Client: The target is a DUF956 family protein: MVESLNKTVEYAIKVNSMITPNDPKPGVMALGDNGLEYRANNGVGFIQVPWANITLIRAQIMGKKHVRGFFVDLDDGRSLNFVASDAIPALRVMRDHLGSDKLVRTKTIGRTVAKWWHNKFGKKTEA

My starting nanobody is: QVQLQESGGGLVQAGGSLRLSCAASGNTSITSSVGWYRQAPGKEREFVAAIVRRGRTLYADSVKGRFTISRDNAKNTVYLQMNSLKPEDTAVYYCASLNSGYWGQGTQVTVSS

Consultant: Every structure here, and every gain, loss or tie in binding, is computed rather than measured.

Client: Numbering each chain sequentially, would ordering p.Tyr59Glu with p.Ser100Thr give me a better binder than I have now?

Consultant: No, a worse one is predicted. Binder Glu59 keeps the backbone hydrogen bond that tyrosine makes to target Lys14. Binder Thr100, however, loses serine's backbone bond to target Arg39 and only grazes Val2, Ser4 and Arg39. That loss may be the cost, though the edits are not separated. The start remains the working design.

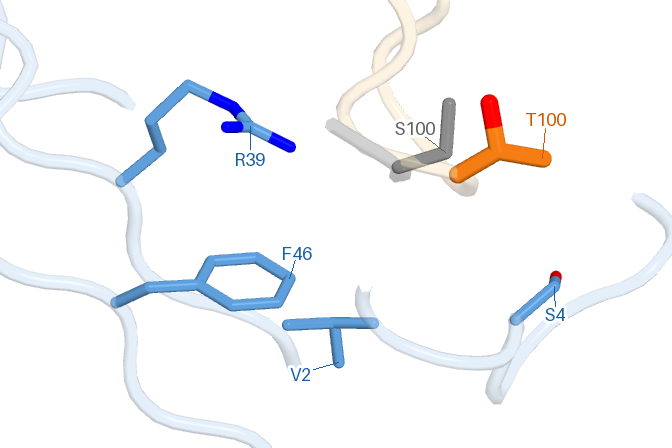
The edit p.Ser100Thr, with the old side chain gray, the new one orange, and target Val2, Ser4, Arg39 and Phe46 blue. In every panel, a dashed line is a polar contact in that particular model; the discussion ignores those that don't recur across predictions.

Client: Tell me if p.Leu58Phe with p.Ser100Asn compromises binding.

Consultant: Yes, predicted binding is badly compromised. In the working design, Leu58 in CDR2 rests on the target strand at Ala12, Ile13 and Lys14, while Ser100 in CDR3 bonds to target Arg39. The variant cannot be placed reliably, so its contacts offer no explanation.

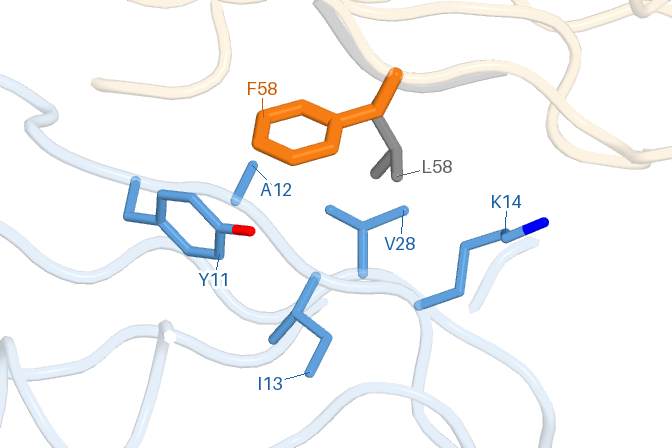
The edit p.Leu58Phe, overlaid on the earlier design's pose, with target Ala12, Ile13, Lys14 and Val28.

Client: Indicate whether p.Ser97Asp raises, lowers or preserves binding.

Consultant: It lowers predicted binding sharply. The backbone of binder Ser97 hydrogen-bonds to target Arg39, whereas aspartate finds no stable partner, and binder Asn99 also loses its packing against target Val9. An acid near arginine sounds attractive, but here it may unsettle CDR3 instead of forming a salt bridge.

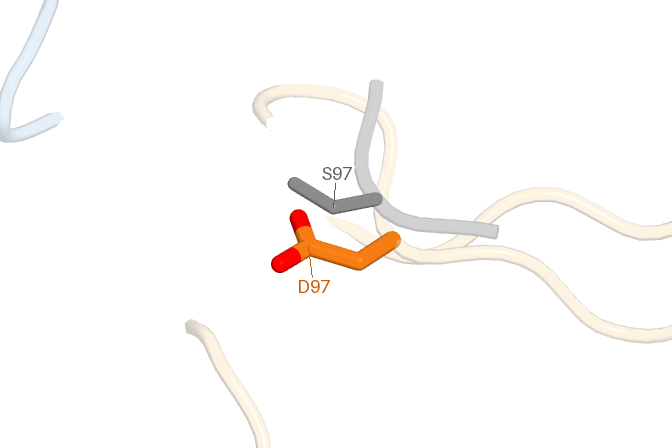
The edit p.Ser97Asp, with no target residue near enough to draw.

Client: Would ordering p.Arg56Gln give me a better binder?

Consultant: Yes, a better binder is predicted. In CDR2, Gln56 lies against target Tyr11 as arginine does, and adds a hydrogen bond to the backbone of target Ala12. Its shorter, neutral amide probably suits that strand's exposed backbone. Although binder Arg53 loses its backbone pairing with target Val9, this becomes the working design.

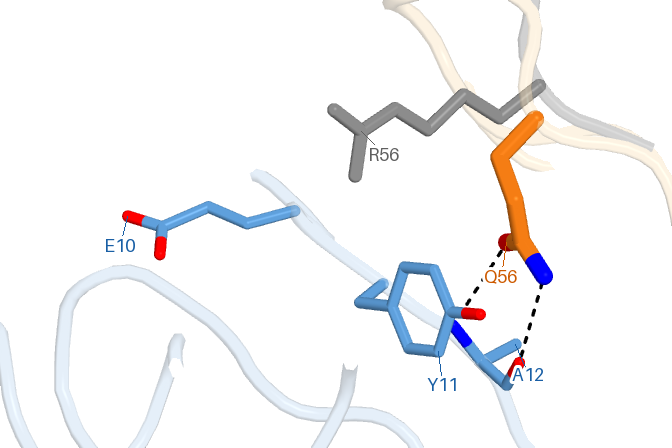
The edit p.Arg56Gln beside target Glu10, Tyr11 and Ala12.

Client: Tell me if p.Gln56Thr with p.Asn99Thr compromises binding.

Consultant: Yes, severely, in the prediction. Binder Thr56 still meets target Tyr11 but lacks the bond to Ala12. Binder Thr99 keeps a backbone bond to target Ser4, while losing asparagine's bond to the Lys7 backbone and its packing on Val9. Both loops give something up, so neither edit can take the blame alone.

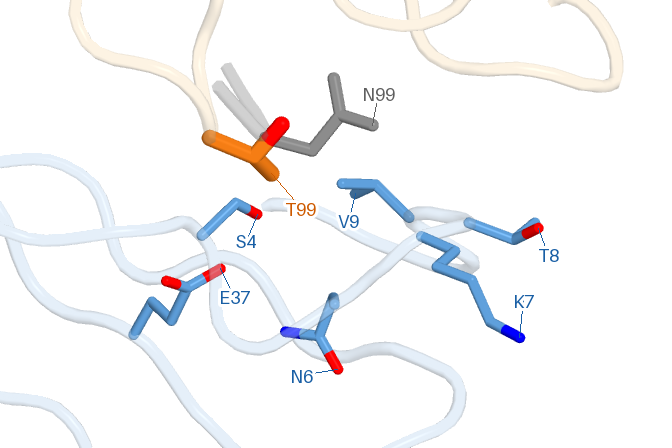
The edit p.Asn99Thr among target Ser4, Lys7, Val9 and Glu37.

Client: Does p.Leu58Asn with p.Asn99Thr raise, lower or preserve binding?

Consultant: It greatly lowers computed binding. Binder Asn58 trades leucine's packing along target Ala12 to Lys14 for a hydrogen bond to the Ala12 backbone. Binder Thr99 again retains only the bond to target Ser4. Binder Val52 gains contact with target Tyr11 and Ala12, but the gains apparently cannot cover the losses.

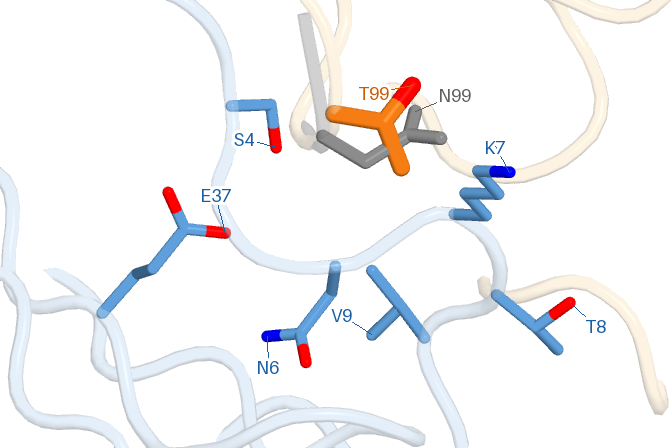
The edit p.Asn99Thr near target Ser4, Asn6, Lys7 and Val9.

Client: Would I get a better binder by ordering p.Leu98Gly?

Consultant: No, a much worse one is expected. Binder Leu98 bonds through its backbone to target Arg39, which glycine merely brushes. Elsewhere, binder Phe47 and Leu58 lose their packing on target Lys14, as does binder Asn99 on target Val9, despite new framework contacts with target Asn41 and Asn42. Glycine's flexibility may loosen CDR3 and shift the whole fit.

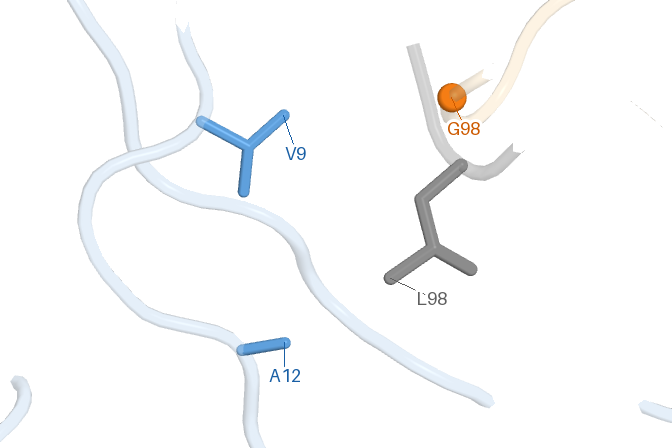
The edit p.Leu98Gly with target Val9 and Ala12.

Client: Tell me if p.Val52Thr with p.Gly101Pro compromises binding.

Consultant: It doesn't; it strengthens predicted binding. Binder Gly101 hardly reaches target Arg39, while Pro101 settles against target Val2 and Phe46. Binder Asn99 gains packing and a hydrogen bond with target Glu37, and binder Ser100 gains a backbone bond to target Arg39. Binder Thr52 touches target Val9 more lightly than valine does. Proline plausibly supplies nonpolar surface and stiffens CDR3, but its effect is not isolated. Both edits join the working design.

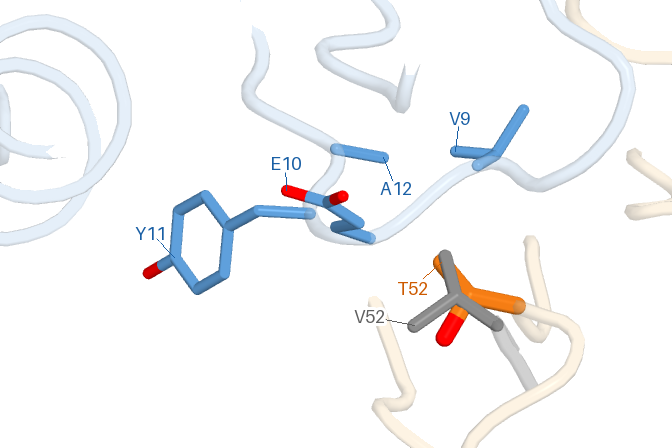
The edit p.Val52Thr alongside target Val9, Glu10, Tyr11 and Ala12.

Client: Indicate whether p.Ser33Arg with p.Tyr102Leu raises, lowers or preserves binding.

Consultant: It lowers modelled binding steeply. In CDR1, Ser33 sits against target Val9. In CDR3, Tyr102 covers target Met1 and Val2 and hydrogen-bonds with Val2 and Arg39. The variant has no dependable pose, so crowding by arginine and loss of the aromatic ring are only possible explanations.

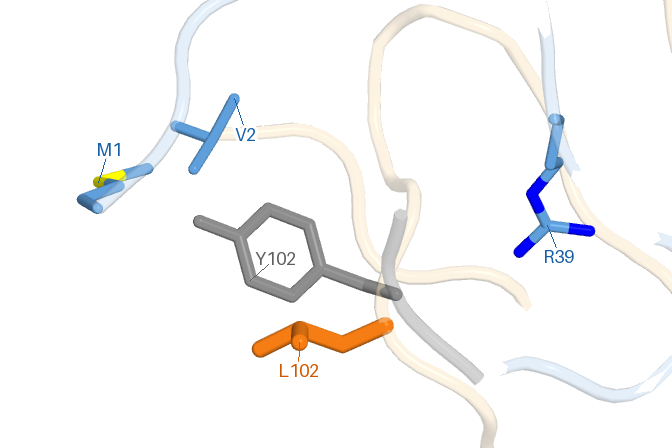
The edit p.Tyr102Leu, overlaid on the earlier design's pose, with target Met1, Val2 and Arg39.

Client: Would ordering p.Arg53Ser with p.Gln56Thr improve on what I have?

Consultant: No, a roughly equivalent binder is predicted. Where binder Arg53 skims target Thr8 and Val9, serine nestles against both and hydrogen-bonds to the Val9 backbone. Binder Thr52 gains packing on target Val9 and Tyr11, and binder Arg54 forms a salt bridge with target Glu10. But binder Thr56 gives up glutamine's hold on target Tyr11 and Ala12. The changes may cancel, and the working design stays as it is.

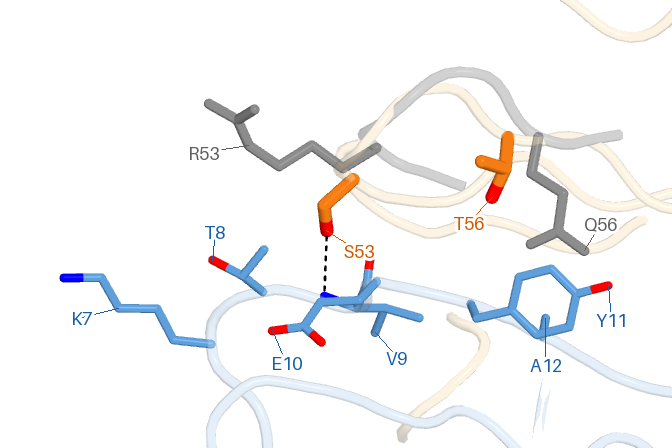
The edits p.Arg53Ser and p.Gln56Thr along target Lys7 through Ala12.

Client: Tell me if p.Leu58Pro compromises binding.

Consultant: Yes, predicted binding is compromised. Binder Leu58 spans target Ala12, Ile13 and Lys14, but proline only glances off Ala12. Binder Thr52 gains packing, while binder Asn99 loses its bond to target Glu37 and binder Tyr102 its packing on target Val2. Proline probably lacks the shape to cover this strand.

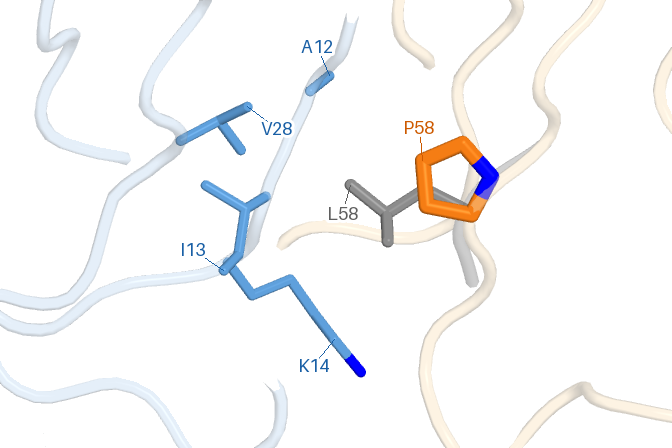
The edit p.Leu58Pro facing target Ala12, Ile13, Lys14 and Val28.

Client: Does p.Thr52Met with p.Leu58Trp raise, lower or preserve binding?

Consultant: It lowers expected binding by a wide margin. Binder Thr52 lies lightly against target Val9, Tyr11 and Ala12, next to the patch that binder Leu58 covers. Both replacements are larger and might crowd that surface, but no trustworthy arrangement emerges to confirm it.

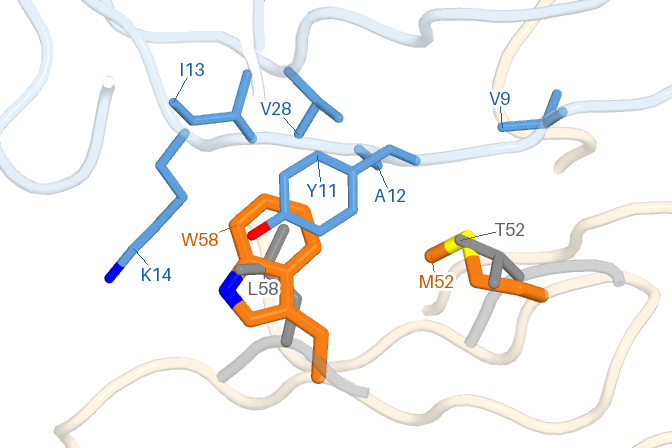
The edits p.Leu58Trp and p.Thr52Met with target Val9, Tyr11, Ala12, Ile13 and Lys14.

Client: Would ordering p.Arg54Lys with p.Ala96Val give me a better binder?

Consultant: No, a far worse one is predicted. Binder Arg54 leans on target Glu10, whereas lysine makes no lasting contact despite its equal charge. Binder position 96 scarcely meets target Arg39 with either side chain. Binder Thr52 gains contact with target Tyr11, but binder Tyr37 parts from target Asn41, and binder Asn99 from target Glu37. Either edit, however conservative it looks, could cause those distant losses.

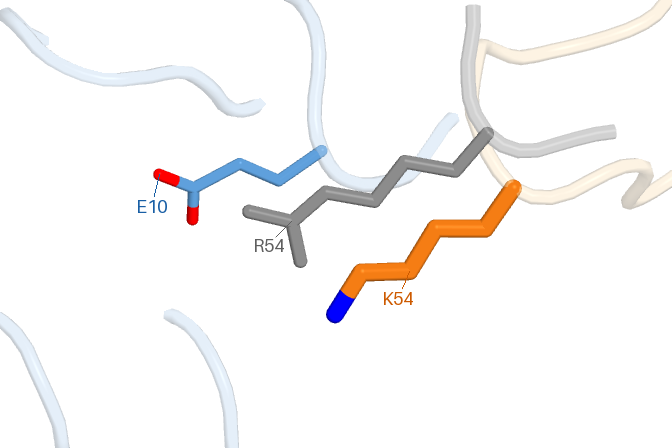
The edit p.Arg54Lys with target Glu10.

Client: Tell me if p.Asn99Trp with p.Pro101Met compromises binding.

Consultant: Yes, computed binding suffers greatly. Binder Trp99 spreads over target Ser4, Met29, Ala30 and Glu37 to Arg39, but lacks asparagine's hydrogen bonds to Ser4, Asn6 and Glu37. Binder Met101 keeps target Phe46 and loses Val2, and binder Tyr102 loses its bond to the Val2 backbone. Framework contacts shift too. Broader packing seems a poor substitute for the earlier polar fit.

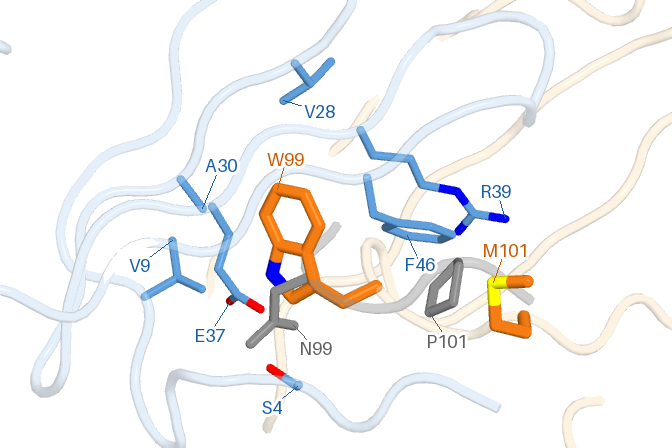
The edits p.Asn99Trp and p.Pro101Met among target Ser4, Ala30, Glu37, Arg39 and Phe46.

Client: Indicate whether p.Arg53Asn with p.Asn99Thr raises, lowers or preserves binding.

Consultant: It raises predicted binding. Binder Asn53 replaces arginine's faint contact with packing on target Thr8 and a hydrogen bond to the Val9 backbone, and binder Thr52 now rests on Val9. Binder Thr99 keeps the backbone bond to target Ser4, adds a side-chain bond there and stays against Glu37. It gives up the bonds to target Asn6 and Glu37 and the packing on Val9, and binder Tyr102 leaves target Met1.

The earlier designs containing p.Asn99Thr fare much worse, so its effect may depend on its neighbours, or the accompanying edits may decide the outcome. Both edits enter the working design.

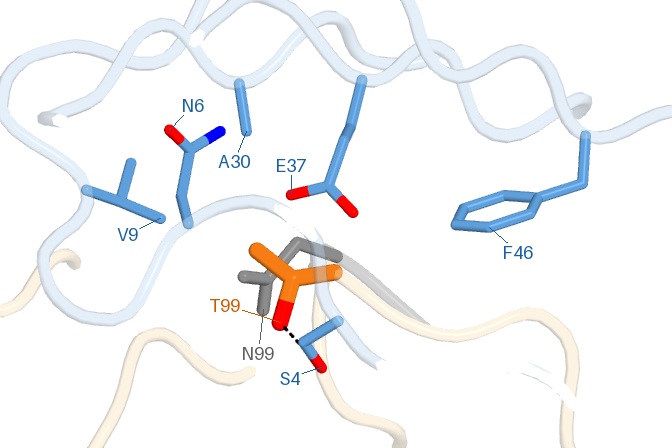
The edit p.Asn99Thr beside target Ser4, Asn6, Val9 and Glu37.

Client: Would ordering p.Thr52Glu with p.Thr99Ile give me a better binder?

Consultant: No, a worse one is expected. Binder Glu52 keeps threonine's contact with target Val9 but not Ala12, and binder Gln56 loses its bond to the Ala12 backbone. Binder Ile99 sits against target Ser4 and Glu37 without hydrogen-bonding to Ser4. The longer, charged side chain at 52 and the missing hydroxyl at 99 could each contribute. Neither edit is kept.

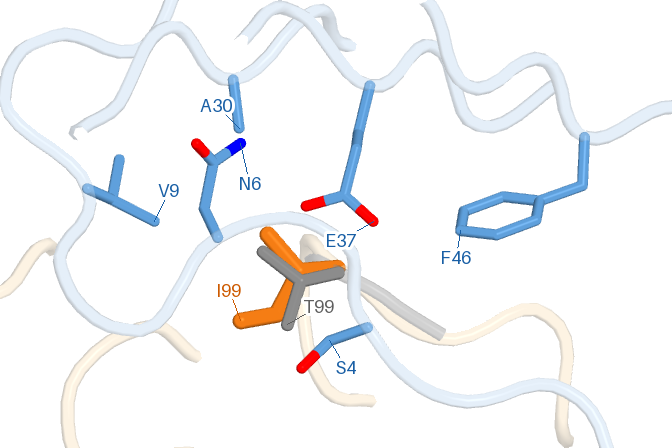
The edit p.Thr99Ile beside target Ser4, Asn6, Val9 and Glu37.

Client: Which design is best overall?

Consultant: The one carrying p.Val52Thr, p.Arg53Asn, p.Arg56Gln, p.Asn99Thr and p.Gly101Pro. It is predicted to bind far better than the start, with a confidently modelled interface. Its sequence is: QVQLQESGGGLVQAGGSLRLSCAASGNTSITSSVGWYRQAPGKEREFVAAITNRGQTLYADSVKGRFTISRDNAKNTVYLQMNSLKPEDTAVYYCASLTSPYWGQGTQVTVSS

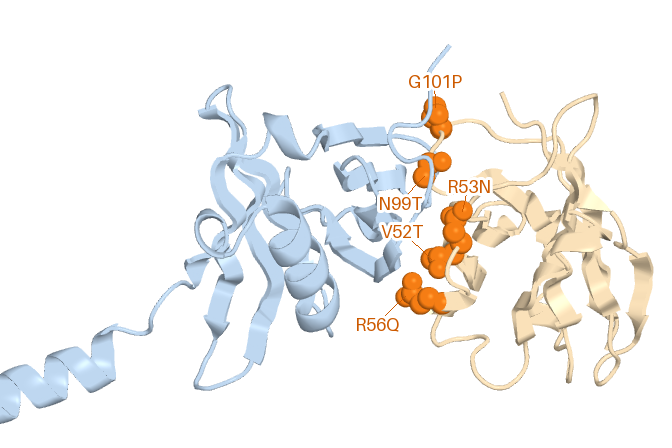
The whole final complex, with the target pale blue, the binder pale orange and side chains that differ from the start as orange spheres.

Client: What does this target want from a binder?

Consultant: Along target Thr8 to Lys14, the predictions favor a CDR2 whose neutral amides reach the backbone: Asn53 for target Val9 and Gln56 for target Ala12. Of the retained edits, only p.Arg56Gln shows its benefit alone. Around these, they favor a compact residue at 52, Arg54 against target Glu10, and leucine at 58, where every design with a replacement fares worse.

In CDR3, they favor a small polar residue at 99 near target Ser4 and Glu37, proline at 101 against target Val2 and Phe46, and Leu98 against target Val28. The backbones of binder Ser97, Ser100 and Tyr102 hold target Arg39. The framework contributes too, with aromatic Tyr37 on target Asn41, Trp103 on target Arg39, and Phe47 and acidic Asp61 at target Lys14, though no edit tests those positions.

The predictions argue against aspartate at binder position 97, glycine at 98 and proline at 58. Less certainly, because those edits come in pairs, they also disfavor bulky replacements at 33, 52, 58 and 99, and added packing that costs the loops their hydrogen bonds.